The binder covers an exposed β-sheet face on its target, a KH domain-containing protein from an unclassified Bdellovibrio. The first helix of this 64-residue minibinder lies across the sheet, while its C-terminal strand pairs with the sheet's edge.

Target sequence: MSSRVHLPGTEISNTFISSHSQEDIRKDIGSLLKTILQRIVRNPNDVMVTYLIGDRTTVYSVAVHLDDYGYLLGRKGATINSLRSIARAMLARHEIRAVVDAPHTPFNGNQDDSY

Starting binder: SLTARQLLEILRILKKFLGEGKELPRIIRELRKMSEEEQKEFLRRRIEEALEENPGFQLVVFAQ

This is the structural model for those sequences.
Amino acid sequence: MSSRVHLPGTEISNTFISSHSQEDIRKDIGSLLKTILQRIVRNPNDVMVTYLIGDRTTVYSVAVHLDDYGYLLGRKGATINSLRSIARAMLARHEIRAVVDAPHTPFNGNQDDSY
Amino acid sequence: SLTARQLLEILRILKKFLGEGKELPRIIRELRKMSEEEQKEFLRRRIEEALEENPGFQLVVFAQ
Repeated sequence: MSSRVHLPGTEISNTFISSHSQEDIRKDIGSLLKTILQRIVRNPNDVMVTYLIGDRTTVYSVAVHLDDYGYLLGRKGATINSLRSIARAMLARHEIRAVVDAPHTPFNGNQDDSY
Repeated sequence: SLTARQLLEILRILKKFLGEGKELPRIIRELRKMSEEEQKEFLRRRIEEALEENPGFQLVVFAQ
């Protein structure tokens, strides 16, 4: 059921975010991202999704097992970009700006095992 | 519970958001000198400090 929106000064109609509060939708997206990644990767128990609410944006950070970053990124980054698009679409209905951050190669410093 | 690597990823995003990413190389060098249990405690403390200093931030983690 849609709400009518009218110009100021004569009639006022409210546009409601549906049955979800902003925090409910943030949690829904976090859970969704985790579930999707768990179905894509080889090490589902190492999937972690974090979100941070700042001043103007919600930042989702995704991390997977070191061996699974190829699956997270997908060919030419297609998988992570699709996840970004889904999250942005879901949060746009709730007036929340979202960023999905995934490190290219997390902690890609010295991979030398000389220890 | 979260591994030391997972805790480091949480701290990394917090430090990036705070504009303090330049501290990460030093933190990583110190972590290499610690056992995993020491790493976890150090990282939890740093995460808690960052959140206490920035009460407007909310952090939620989905793992396992």

All structures and binding effects described here are computed, not measured. Each step mutates the parent, meaning the best design so far. Residues belong to the binder unless marked as the target's.

## Step 1: Position 17

Phenylalanine 17 to isoleucine ranks worse. The parent's ring rests on target Leu52, Gly54 and Val59. A shorter, branched side chain may cover this patch poorly, but the variant cannot be placed reliably.

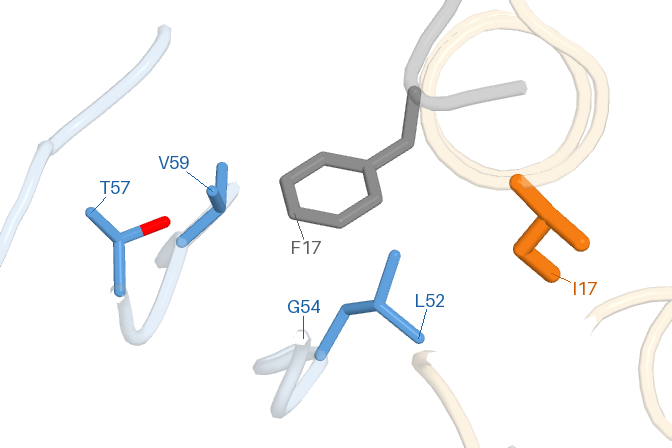
Phenylalanine 17 (gray) to isoleucine (orange), overlaid on the parent's pose, with target Leu52, Gly54 and Val59 (blue). In every panel, a dashed line is a polar contact in that particular model; the description keeps to bonds found in a majority of the models.

## Step 2: Positions 58 and 62

Glutamine 58 to glutamate with phenylalanine 62 to leucine gives a better predicted binder, which becomes the parent. Glu58 adds a salt bridge to target Arg4. Leu62 stays against target Gly30, Val49 and Tyr51 but gives up Lys27, Ser31 and Lys34. Both positions keep their backbone hydrogen bonds, and either mutation could account for the gain.

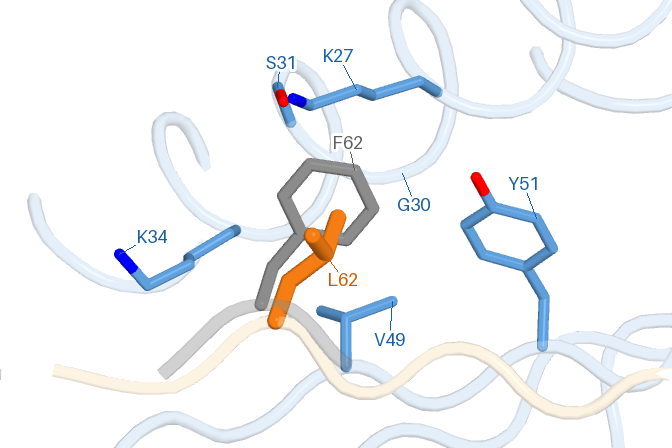
Phenylalanine 62 to leucine, with target Lys27, Gly30, Ser31, Lys34, Val49 and Tyr51.

## Step 3: Position 60

Valine 60 to glutamate is predicted to be very damaging. Val60 lies against target Tyr51 and pairs with its backbone. The variant has no trustworthy pose, though glutamate's charge and weaker preference for strands are plausible causes.

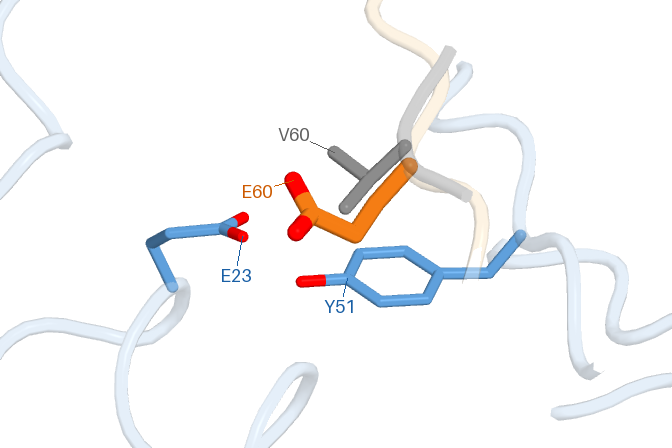
Valine 60 to glutamate, overlaid on the parent's pose, with target Glu23 and Tyr51.

## Step 4: Positions 39 and 58

Glutamine 39 to arginine with glutamate 58 to lysine is expected to enhance affinity, and both carry forward. Gln39 has no lasting partner, whereas in the shifted pose Arg39 and Leu8 meet Tyr115 at the tip of the target's tail. Lys58 loses the bridge to target Arg4 but still pairs with target Ile53. The tail contacts may outweigh that loss.

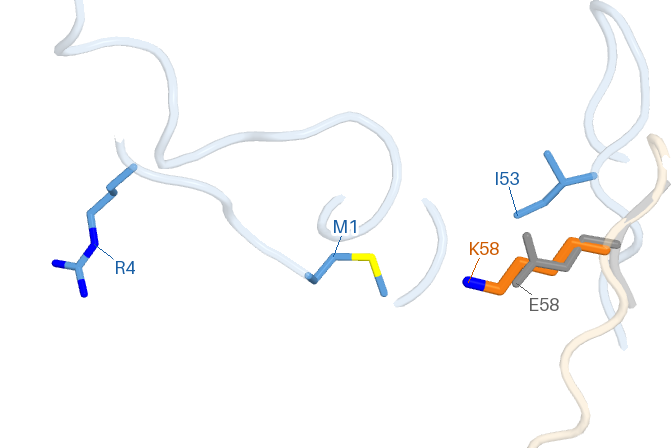
Glutamate 58 to lysine, with target Met1, Arg4 and Ile53.

## Step 5: Positions 16 and 32

Lysine 16 to alanine with arginine 32 to asparagine ranks far worse. Alanine cannot replace the salt bridge from Lys16 to target Asp101, and the binder moves. Position 32 only grazes the tail before and after, so the lost bridge is the likelier cause.

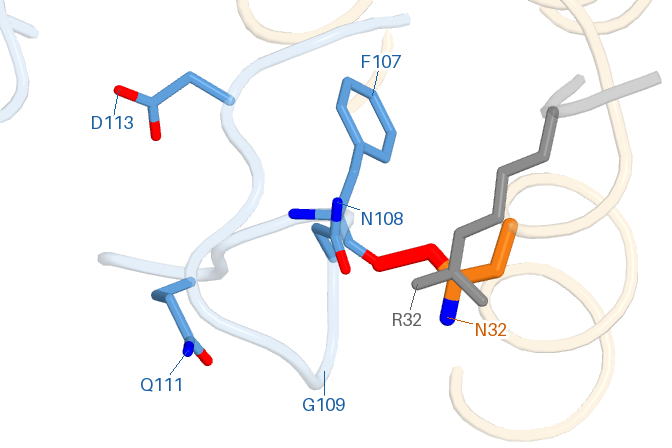
Arginine 32 to asparagine, with target Phe107, Asn108, Gln111 and Asp113.

## Step 6: Position 16

Lysine 16 to tyrosine makes a much poorer predicted binder. The bridge to target Asp101 disappears, and tyrosine finds no stable partner. New tail contacts from Arg12 and Ile28 do not compensate, suggesting that the positive charge matters here.

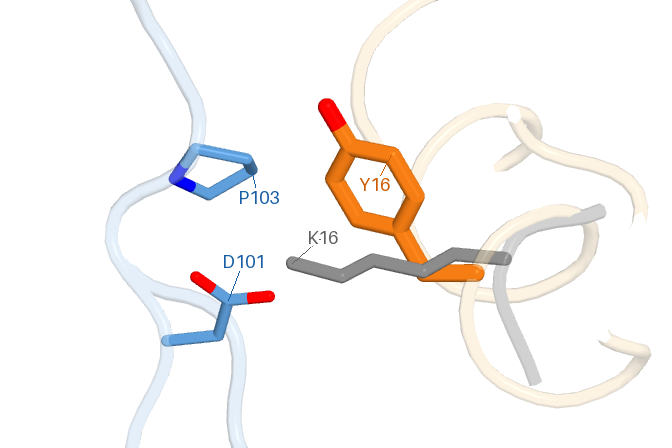
Lysine 16 to tyrosine, with target Asp101 and Pro103.

## Step 7: Position 12

Arginine 12 to proline is predicted to be tolerated, ranking about level, so the parent stays. A hydrogen bond to target His104 gives way to contact with target Pro103. Proline usually strains a helix, but the shifted pose brings Leu8 against target Thr105 and Phe107, perhaps offsetting the cost.

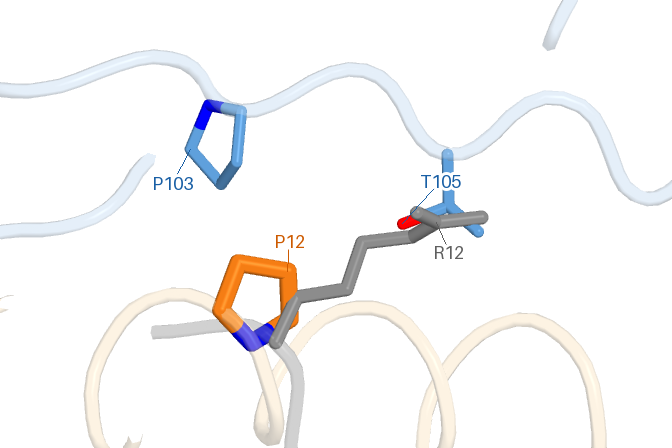
Arginine 12 to proline, with the parent overlaid on the new pose, beside target Pro103 and Thr105.

## Step 8: Position 5

Arginine 5 to valine is expected to reduce affinity sharply. The long arginine reaches target Leu66, whereas valine meets target Phe107 in an altered pose. Leu8 and Arg39 also leave target Tyr115. Lost reach and valine's low helix preference may both contribute.

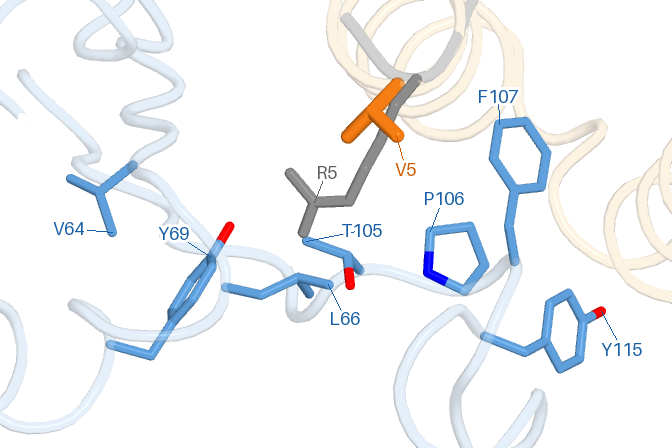
Arginine 5 to valine, with target Leu66, Phe107 and Tyr115.

## Step 9: Positions 10 and 57

Isoleucine 10 to leucine with phenylalanine 57 to tyrosine ranks far worse. Position 10 moves from target Met48 to Thr50 as the binder shifts, while Tyr57 keeps the ring's contacts with target Leu52 and Gly54. This points tentatively to position 10.

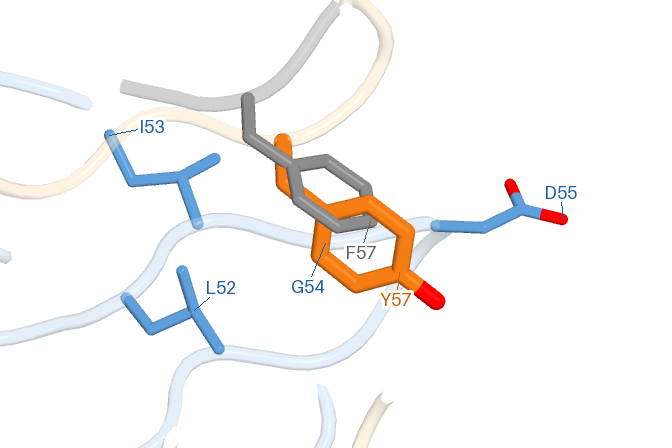
Phenylalanine 57 to tyrosine, with target Leu52 and Gly54.

## Step 10: Position 4

Alanine 4 to isoleucine gives a poorer predicted binder. Alanine merely brushes target Tyr115, and isoleucine is similarly marginal against target Phe107. The effect may be indirect, since Leu8 and Arg39 both lose target Tyr115.

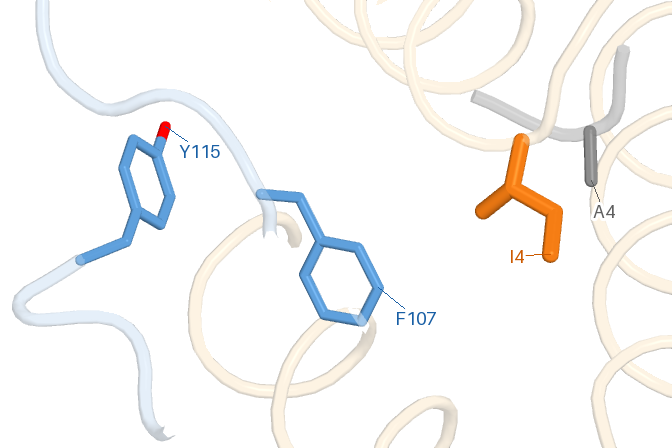
Alanine 4 to isoleucine, with target Phe107 and Tyr115.

## Step 11: Positions 5 and 60

Arginine 5 to tyrosine with valine 60 to glutamate is predicted to be very damaging. Tyr5 retains target Leu66 and adds hydrogen bonds to target Tyr69 and His104. Glu60 keeps its strand pairing but sits near target Glu23. Repulsion between these acids would also fit step 3, although the tyrosine's own effect is unknown.

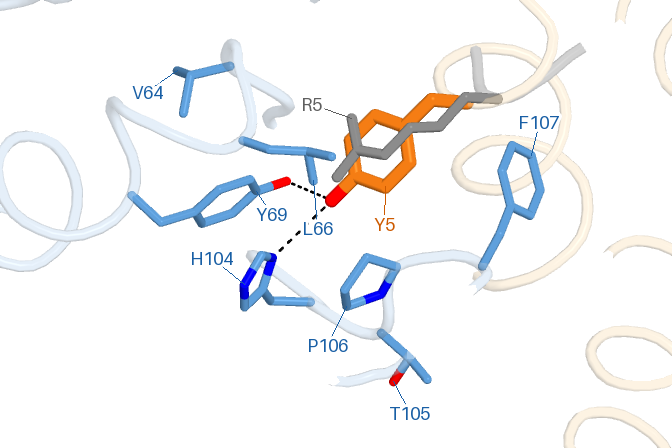
Arginine 5 to tyrosine, with target Leu66, Tyr69, His104 and Pro106.

## Step 12: Position 17

Phenylalanine 17 to methionine ranks far worse. Methionine still touches target Leu52 and Val59, so its contacts alone do not explain the drop. Taken with step 1, this suggests that the patch prefers a broad, rigid ring.

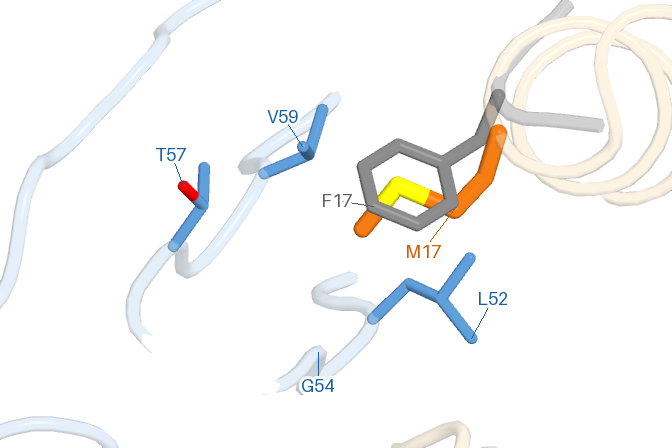
Phenylalanine 17 to methionine, with target Leu52 and Val59.

## Step 13: Positions 10 and 16

Isoleucine 10 to valine with lysine 16 to valine is expected to reduce affinity greatly. The pose changes, but position 10 still meets target Met48. Val16 loses target Asp101, again implicating the salt bridge without clearing Val10.

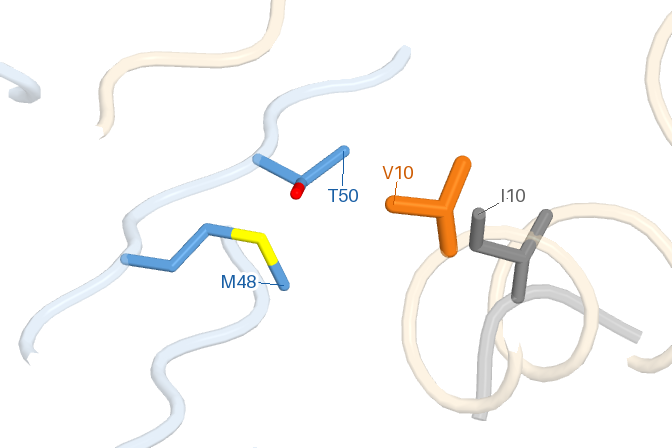
Isoleucine 10 to valine, with target Met48 and Thr50.

## Step 14: Position 13

Isoleucine 13 to leucine is predicted to be highly advantageous, and the variant becomes the parent. Leu13 keeps target Val59 and Ser61 and also reaches Thr50, while Arg12 and Ile28 gain tail contacts. Leucine branches farther from the backbone, which probably suits both the binder's helix and the sheet beneath it.

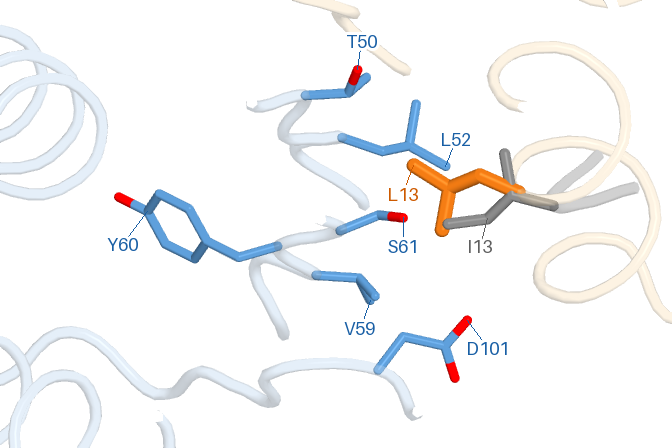
Isoleucine 13 to leucine, with target Thr50, Val59 and Ser61.

## Step 15: Positions 9 and 12

Glutamate 9 to lysine with arginine 12 to histidine makes a much poorer predicted binder. Glu9 hardly engages the target, whereas Lys9 hydrogen-bonds to target Tyr69, Pro103 and Thr105. Position 12 trades target His104 and Asp113 for Pro103 and Thr105. The binder shifts and sheds other tail contacts, a cost that the new bonds apparently do not repay.

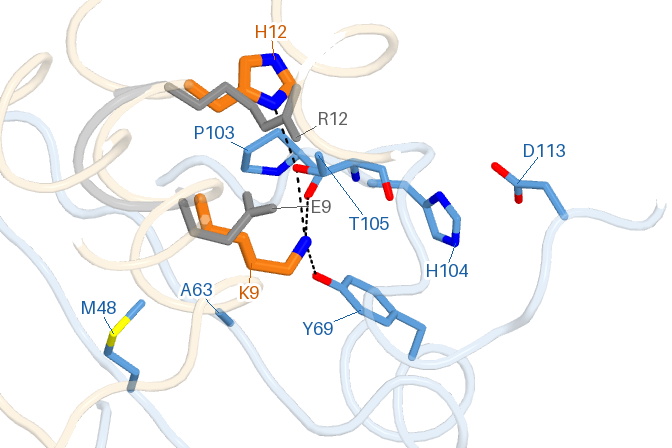
Glutamate 9 to lysine and arginine 12 to histidine, with target Tyr69, Pro103, His104, Thr105 and Asp113.

## Step 16: Positions 16 and 32

Lysine 16 to phenylalanine with arginine 32 to histidine ranks far worse. Phe16 cannot bridge to target Asp101. His32 stays against target Tyr115 but lacks arginine's hydrogen bonds to the target backbone at Gln111 and Ser114. Either loss could matter.

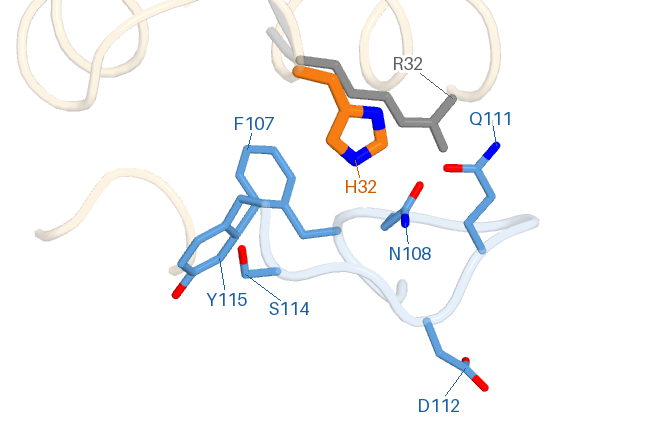
Arginine 32 to histidine, with target Gln111, Ser114 and Tyr115.

## Step 17: Positions 57 and 58

Phenylalanine 57 to tyrosine with lysine 58 to glutamate ranks about the same and is not carried forward. Tyr57 touches target Leu52 as well as the parent's partner, target Gly54, and Glu58 preserves the pairing with target Ile53. Unless the effects cancel, both positions accept these substitutions.

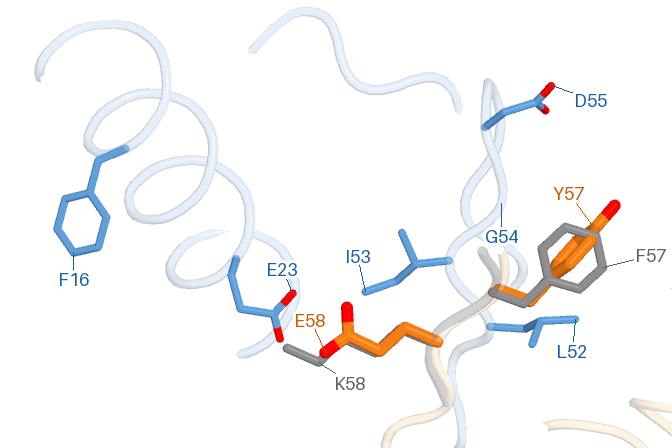
Phenylalanine 57 to tyrosine and lysine 58 to glutamate, with target Leu52, Ile53 and Gly54.

## Step 18: Position 28

Isoleucine 28 to histidine is predicted to be very damaging. Ile28 nestles against the target's tail from Asp112 to Tyr115, while histidine only skims Tyr115. The pose shifts and Arg5 loses target Leu66. A flat, polar ring may support the tail less well.

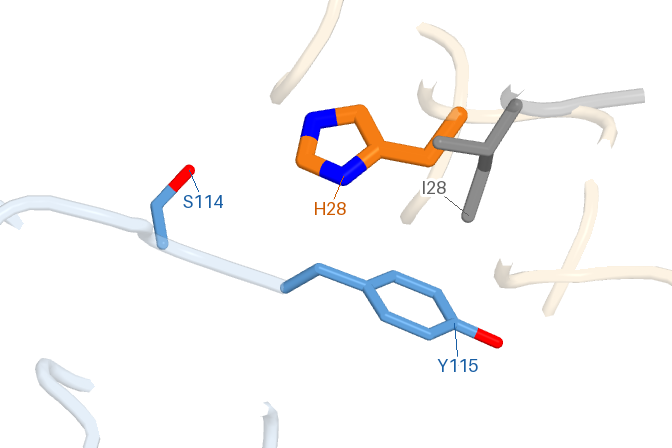
Isoleucine 28 to histidine, with the parent overlaid on the new pose, beside target Ser114 and Tyr115.

## The final design

The best design comes from step 14 and ranks far better than the start. It carries isoleucine 13 to leucine, glutamine 39 to arginine, glutamine 58 to lysine and phenylalanine 62 to leucine.

Final binder: SLTARQLLEILRLLKKFLGEGKELPRIIRELRKMSEEERKEFLRRRIEEALEENPGFKLVVLAQ

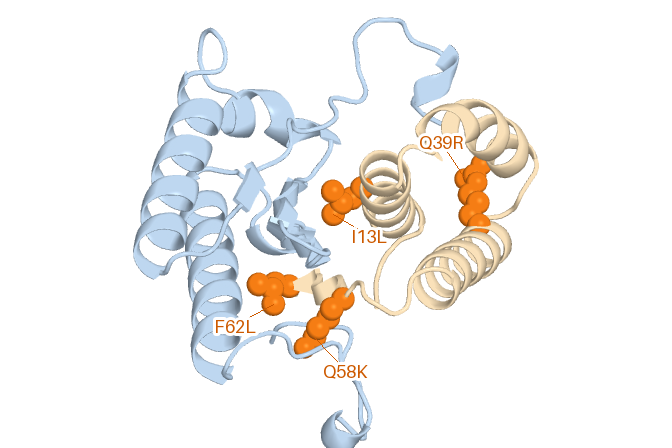
The final complex, with the target pale blue, the binder pale orange and side chains that differ from the start as orange spheres.

The predictions favor a binder whose strand pairs with target Ile53, Tyr51 and Val49 through positions 58, 60 and 62. Position 58 appears to accept either charge, valine suits 60, and leucine suffices at 62. Across the sheet they favor closely fitted hydrophobic side chains: Ile10 on target Met48, Leu13 over target Thr50 and Val59, and aromatic Phe17 on target Leu52. Around these, Lys16 supplies a positive charge for target Asp101, and the long Arg5 reaches target Leu66. Leu8, Ile28, Arg32 and Arg39 hold the target's tail, though these contacts vary between models and are less certain.

The predictions argue against glutamate at 60, uncharged residues at 16, losing the ring at 17, valine at 5, isoleucine at 4 and histidine at 28.